Fitting a Helical Minibinder to a DUF2007 Protein

How do you cover a greasy patch of protein when its border is full of charges and polar groups? That was the problem posed by this site on a DUF2007 domain-containing protein from Bacillota. Tryptophan, leucine and proline side chains lay beside acids, serines and stretches of loop, so a binder had to shield the former from water without stranding the latter. Every complex I describe was modeled, and every binding outcome was a prediction drawn from those models rather than a measurement.

The target sequence was: MYYCENCHLICEGLVCPYCGKTPLRAPKDGDFCYLSTMVSPWGEAMQELLKDAGIRCLTRQARSVLYSVAFGQNHAELELFVPWEDLEQAASLQKSLLTSELVEEAPPDSPDEPS

The starting design, a minibinder of 68 residues, was: SEAEELRKILRRLFKILIELQELQQEVEELEEENGDDDAIRELIEMIKEMKKTVIKAIVKVFKLLQKQ

Here is the predicted structure of the unmutated complex.
């Protein structure tokens, strides 16, 4: 595992696949690492969840200004970054949130799925 | 099960949040069409505060799910 200081990405090799920086170093505590990009309002909910868990989170507006203008603030994309030491926990929280949100209610006539 | 009911509540809270976001956009479009109006601006701020409250509720329900 390696860390790109330019992109804030965890990389598998010594060369950043995004910006080409080399040689990359090992990540260390306090390195802010890219977690994910989330569309509003899910991004804001994730920020609050991380804050509640005591995880620092920095955000950056995605560079797609045309996307934000075309669809308004409601569809703005947020890039989320968390410290290296919290990345595993943050990713687990995000997965749990998305999994909980994706479960759909079974049809009324289905005998097998209470939800 | 309690977990299933909590997940239903969570999904409803996200639907409410999305509706509030769409409502905010509609009122912002109204502001653009009718010019700067104190009442319209205040409505937008009220909707933003409702979104913040719903987000806090989402976190609370999620924490209850984590205890399951």

The binder presented two helices. From the first, F14, L17 and I18 gathered around the target's P41 and W42, while Q21 hydrogen-bonded to S40 and N74. From the second, I55, V59 and F62 lay along the target's E44, E48, L49, D52, S96 and L97, and K56 and K63 formed salt bridges with E48 and D52. A script chose the substitutions, and each trial was compared with the best design up to that point, which I will call the parent.

Trial 1. Here is my read on R11N with V59H: probably a large loss in predicted affinity. In the parent, R11 on the first helix only grazed the target's E105, whereas V59 on the second sat against E48, L49 and D52. The variant could not be placed on the target with any confidence. I suspected the bulky, polar histidine of fitting badly where a compact valine had been, but the two changes were not separated.

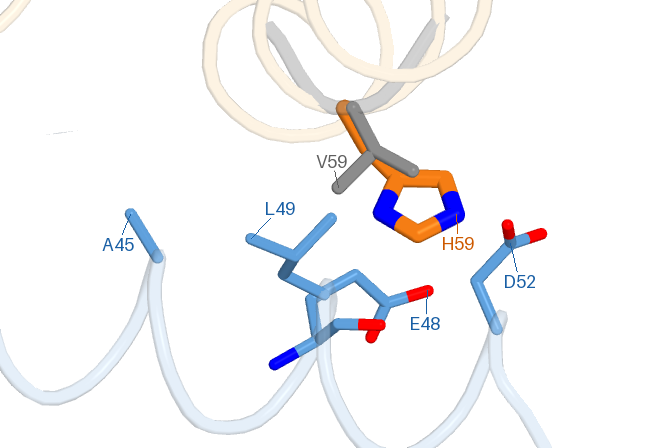
V59H, with the variant laid onto the parent's pose, near the target's A45, E48, L49 and D52; in the close-ups the old side chain is gray, the new one orange and the target's residues blue. These views use one predicted model apiece and draw its polar contacts as dashes; some don't hold up in repeat predictions, and the text doesn't count them.

Trial 2. I would call F14Q with Q21D a heavy loser for predicted binding. Both sat on the first helix. F14 had covered the target's W42, A45, L97 and E101, and Q21 had hydrogen-bonded to S40 and to the backbone of S40 and N74. No trustworthy pose remained. Glutamine offers less nonpolar surface than phenylalanine, and aspartate cannot donate a hydrogen bond as an amide does, so either could have been responsible.

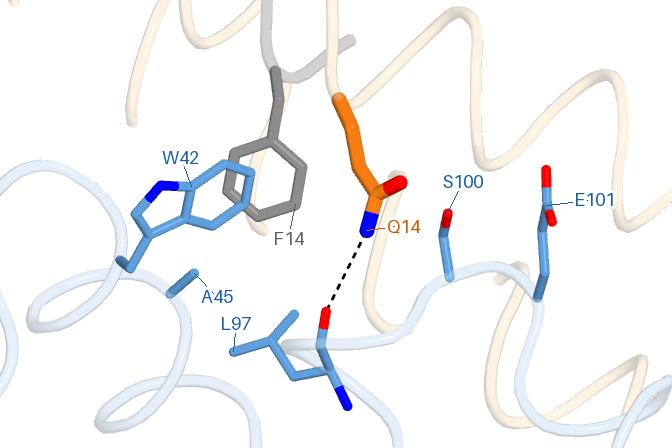
F14Q beside the target's W42, A45, L97, S100 and E101.

Trial 3. When R7V and R11Q were introduced, binding was predicted to weaken plainly. Early in the first helix, R7 had rested on the target's V103 and R11 had brushed E105; neither replacement kept a steady contact. Removing two positive charges near an acidic stretch of the target may have mattered more than those light contacts suggested.

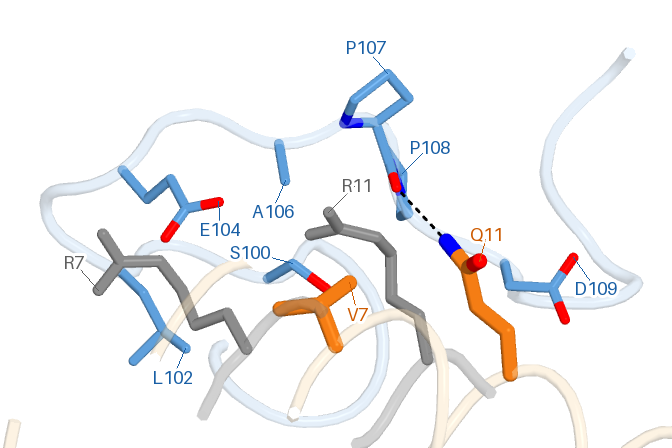
R7V and R11Q with the target's S100, L102, E104, A106, P107, P108 and D109.

Trial 4. For predicted binding, F14V with Q25H was severely detrimental. Q25, farther along the first helix, had only skimmed the target's F71 and N74, while F14 had been central. The model found no convincing arrangement for the variant. Valine is hydrophobic but short, and my tentative inference was that it could not reach across W42 and L97, although the histidine may have contributed.

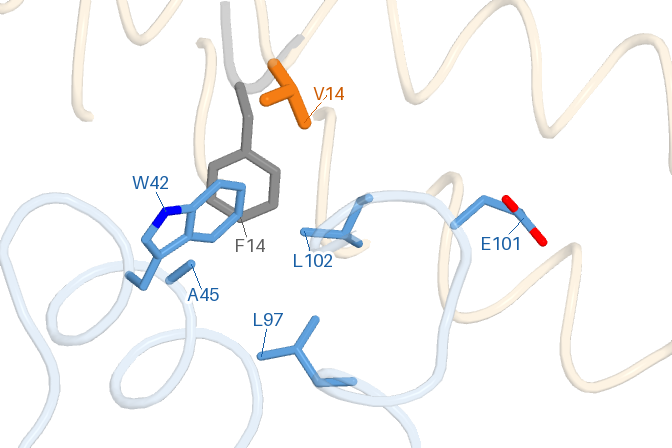
F14V with the target's W42, A45, L97, E101 and L102.

Trial 5. After Q25N and F62I, the predicted affinity was much lower. F62, on the second helix, had lain against the target's L49, S96 and L97, and Q25 had been at the fringe. Isoleucine kept the nonpolar character in a smaller, branched shape, and asparagine shortened the amide's reach. With no reliable pose to inspect, I could say only that this parent did not tolerate the pair.

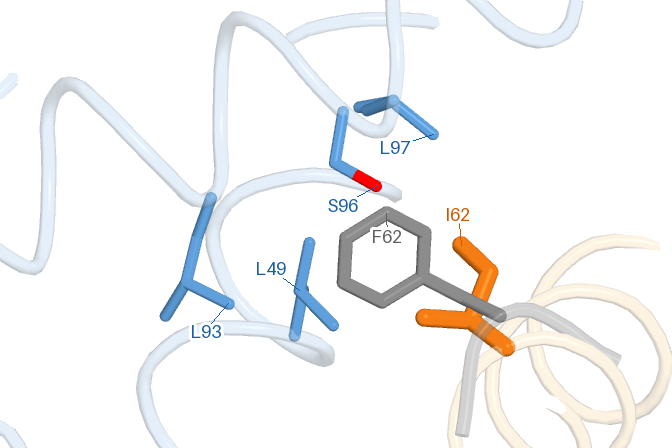
F62I with the target's L49, L93, S96 and L97.

Trial 6. The complex bearing L17K and L65N was predicted to be far looser than the parent's. L17 on the first helix had sat on the target's P41, and L65 on the second had just reached S100. Once both leucines became polar, the binder's placement was uncertain. Losing nonpolar cover for the proline was one plausible cause, and disturbed packing between the binder's own helices was another.

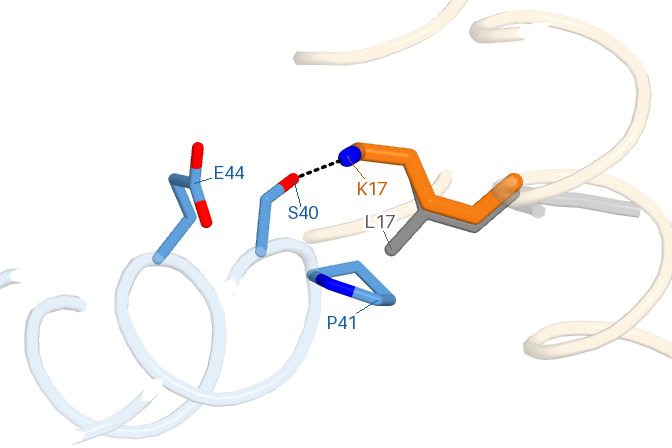
L17K near the target's S40, P41 and E44.

Trial 7. My read on Q21L with F62I was a steep drop in predicted affinity. Leucine could not make Q21's hydrogen bonds to the target's S40 and N74, and isoleucine reshaped the contact with L49, S96 and L97. Again no dependable pose emerged, and the blame could not be divided. The starting design remained the parent.

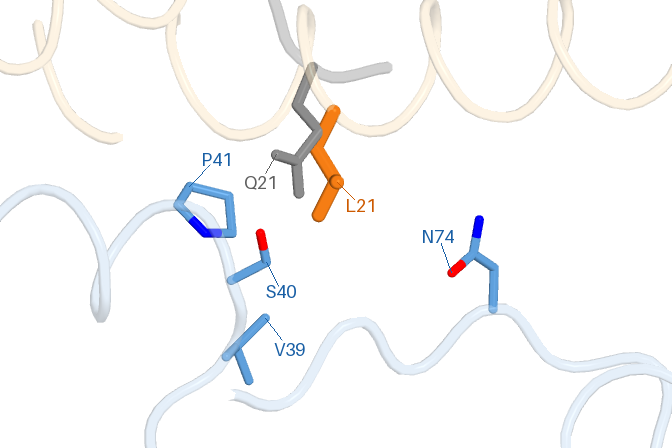
Q21L near the target's V39, S40, P41 and N74.

Trial 8. I would call R7Q, made on its own, neutral for predicted binding. Glutamine gave up the arginine's contact with the target's V103 and found no lasting replacement. That contact therefore looked dispensable, which suggested that the loss in trial 3 came from the valine or from changing R11. The substitution was not kept.

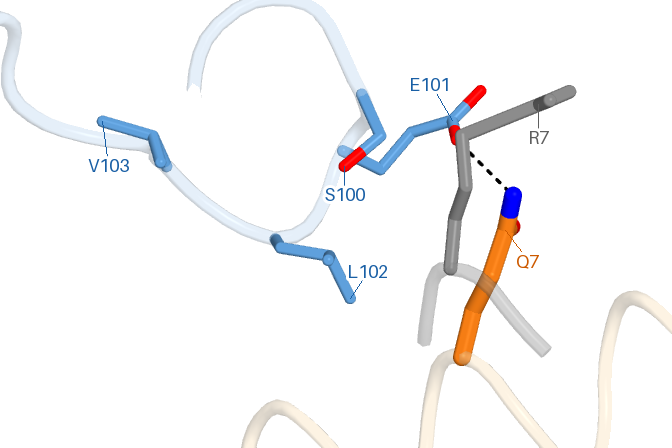
R7Q near the target's S100, E101, L102 and V103.

Trial 9. With E4R and F14K introduced, predicted binding plainly improved. K14 still lay against the target's W42 and L97, and it added hydrogen bonds to the backbone of L97 and T99. Think of lysine as a hydrocarbon stalk with a charged tip: the stalk can cover a ring while the tip finds carbonyl oxygens. R4, near the start of the first helix, went from no steady contact to grazing P107 and P108.

The pose also shifted, bringing the binder's L17 onto W42, I55 onto A45 and E28 into a hydrogen bond with N74. The lysine offered the more visible explanation, but both changes made the binder more positive toward an acidic target, and neither was tested alone. Both were carried forward in the new parent.

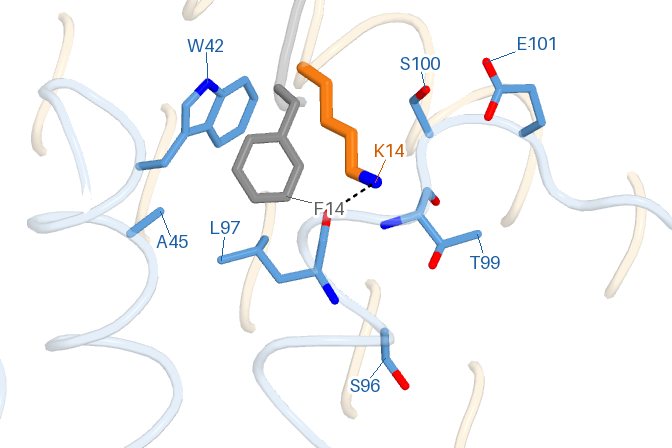
F14K with the target's W42, A45, S96, L97, T99, S100 and E101.

Trial 10. For predicted binding, F62I alone was clearly beneficial, and it joined the parent. I62 touched the same target residues as the phenylalanine, L49, S96 and L97, and the binder's E28 lost its hydrogen bond to N74, so the contacts did not explain the gain. Remember that this substitution was part of the large losses in trials 5 and 7. Either its companions caused those, or isoleucine suited the site only after the pose had shifted.

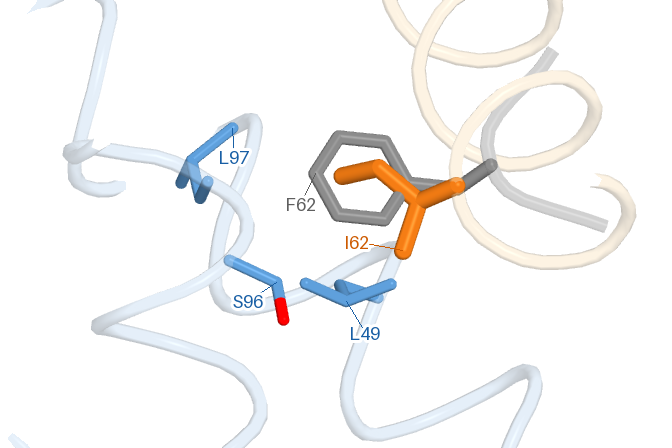
F62I against the target's L49, S96 and L97.

Trial 11. After E32V and I55A, the modeled affinity was far lower. Position 32 on the first helix made no steady target contact in either form. On the second helix, I55 had spanned the target's E44, A45 and E48, and alanine no longer reached E44. A new salt bridge from the binder's K51 to E44 did not make up the difference. Lost nonpolar bulk at 55 was the likelier cause, though an effect of valine on the helix remained possible.

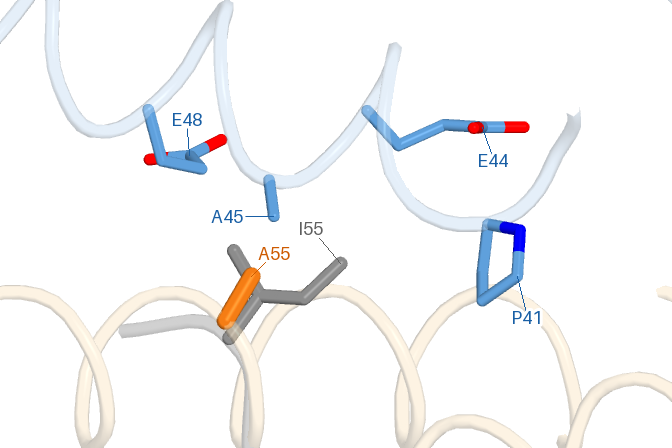
I55A with the target's P41, E44, A45 and E48.

Trial 12. The complex bearing L17I was predicted to be plainly looser than the parent's. Isoleucine met the target's P41 and W42 just as leucine had. The binder even gained contacts, with R4 settling on P108 and Q21 bonding to the backbone of S40, so the contacts gave no reason for the loss. Perhaps branching closer to the backbone suited the helix, or the surface of those rings, less well.

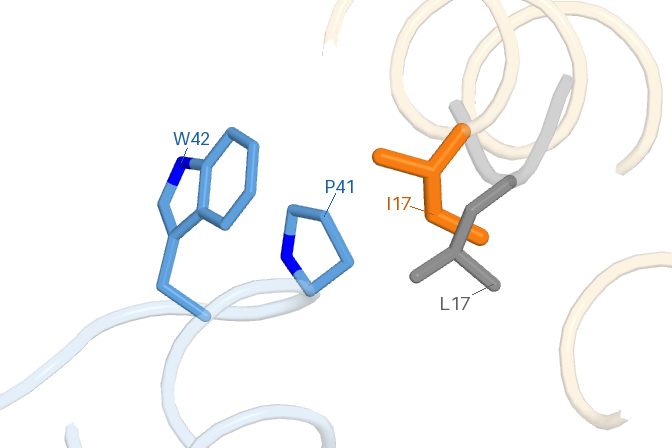
L17I against the target's P41 and W42.

Trial 13. My read on I18Q with Q25N was probably no real difference in predicted affinity. On the first helix, Q18 stayed against the target's W42, as isoleucine had. N25 traded a glancing contact with H75 for packing and a hydrogen bond with N74, while the binder's Q21 lost its bond to S40. Gains and losses may have cancelled, and neither substitution was retained.

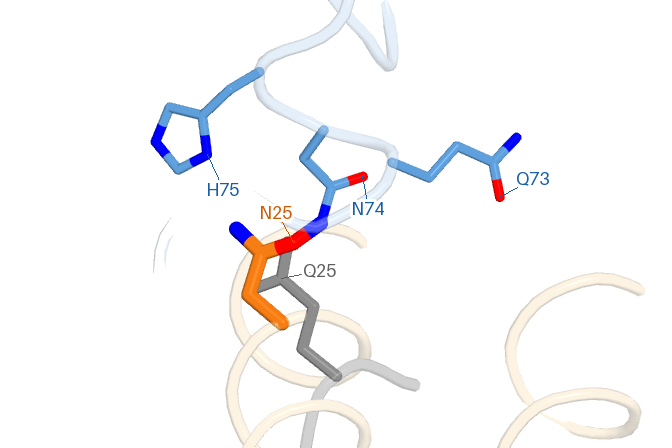
Q25N near the target's Q73, N74 and H75.

Trial 14. I would call K14N with L17I a loser for predicted binding, by a wide margin. In this parent, K14 lay against the target's W42 and E101 and hydrogen-bonded to S100 and the backbone of L97. Asparagine kept only the W42 contact, while I17 still met P41 and W42. Because L17I alone had cost less, K14N probably added damage of its own, presumably by being too short to reach the lysine's partners.

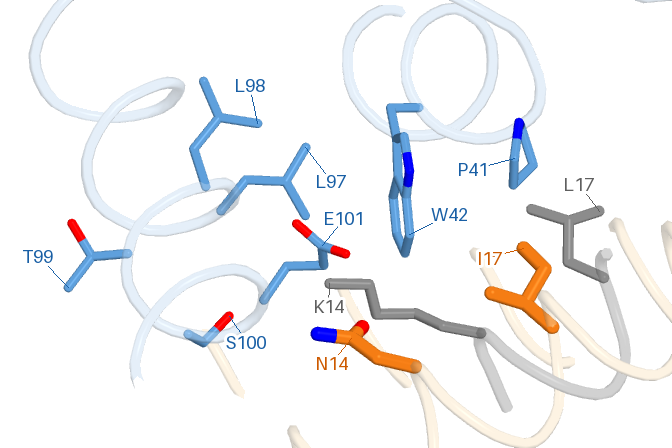
K14N and L17I with the target's P41, W42, L97, L98, T99, S100 and E101.

Trial 15. When R7Q was introduced into the current parent, predicted binding stayed about the same. R7 by then had no steady partner, and glutamine merely brushed the target's S100. Position 7 seemed peripheral in this pose too, and the parent was unchanged.

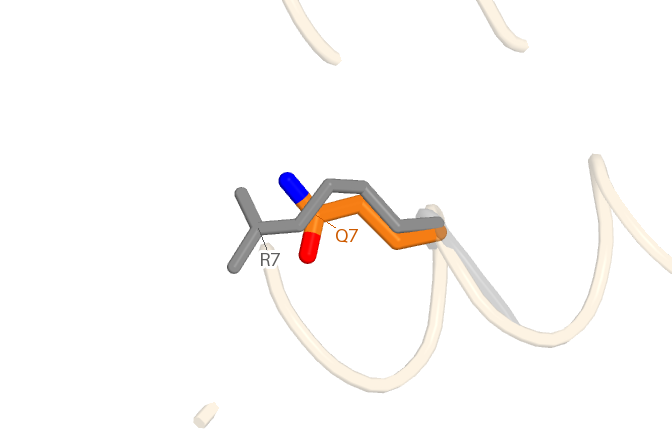
R7Q, with the old binder laid onto the new pose and no target residue close enough to be drawn.

Trial 16. For predicted binding, R7Q with Q66R was plainly beneficial. Near the end of the second helix, Q66 had hardly reached the target's L93. R66 lay along that leucine and hydrogen-bonded to S92, through both side chain and backbone, and to S96. Arginine's length and its hydrogen-bond donors appeared well matched to a leucine flanked by serines. Q7 only grazed L102, and the binder's R11 came to rest on S100. Since R7Q alone had been neutral in the same parent, Q66R most likely supplied the gain. Both were carried forward.

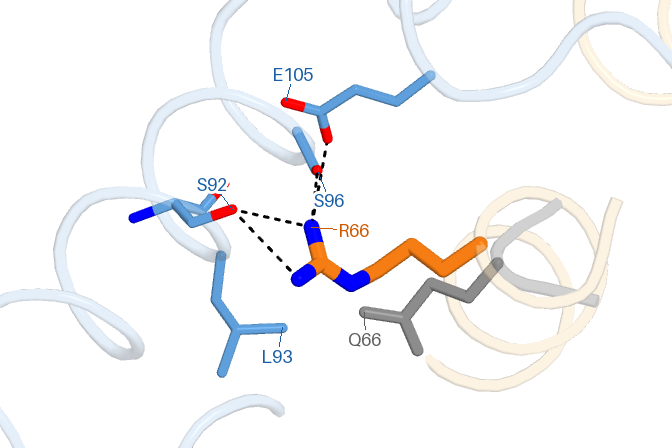
Q66R, with the old binder laid onto the new pose, beside the target's S92, L93, S96 and E105.

Trial 17. After E29R, the predicted affinity was essentially the same. Neither side chain at this first-helix position held a target contact, and the binder's R11 slipped off S100. Extra positive charge away from the interface apparently bought nothing, and the substitution was dropped.

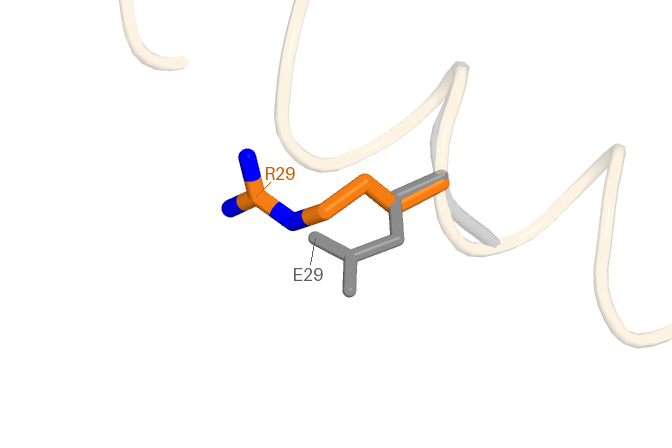
E29R, with the old binder laid onto the new pose and no target residue near enough to be drawn.

The best design overall came from trial 16 and carried E4R, R7Q, F14K, F62I and Q66R. It was predicted to bind far better than the starting design, with a confidently modeled interface.

Its sequence was: SEARELQKILRRLKKILIELQELQQEVEELEEENGDDDAIRELIEMIKEMKKTVIKAIVKVIKLLRKQ

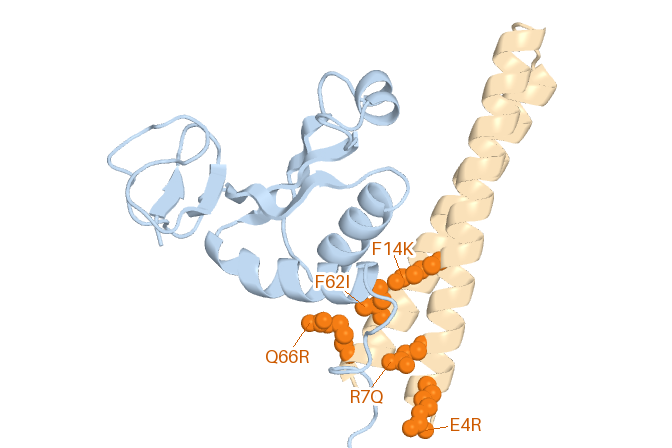
The whole final complex, with the target pale blue, the binder pale orange and the side chains that differ from the start as orange spheres.

So what did this target want? On the binder's first helix, the predictions favored a long side chain at 14, with lysine covering the target's W42 and bonding to the backbone of L97 and T99. They favored leucine over isoleucine at 17, against P41 and W42, and the best design kept I18 on W42 and the Q21 amide beside S40. On the second helix, they favored nonpolar side chains at 55, 59 and 62, covering A45, L49 and L97, with isoleucine preferred at 62 in the shifted pose. Beyond those, K56 lay against E48, K63 paired with D52, and arginine at 66 reached S92, L93 and S96.

The predictions argued against shortening 14 or 55, putting histidine at 59 or lysine at 17, and giving up the amide at 21, though each of those warnings came from paired substitutions. Positions 7 and 29 mattered little in the single changes tried. Above all, the models favored well-fitted hydrocarbon over the greasy center, with long, positively charged side chains placed where their tips could reach the target's oxygens.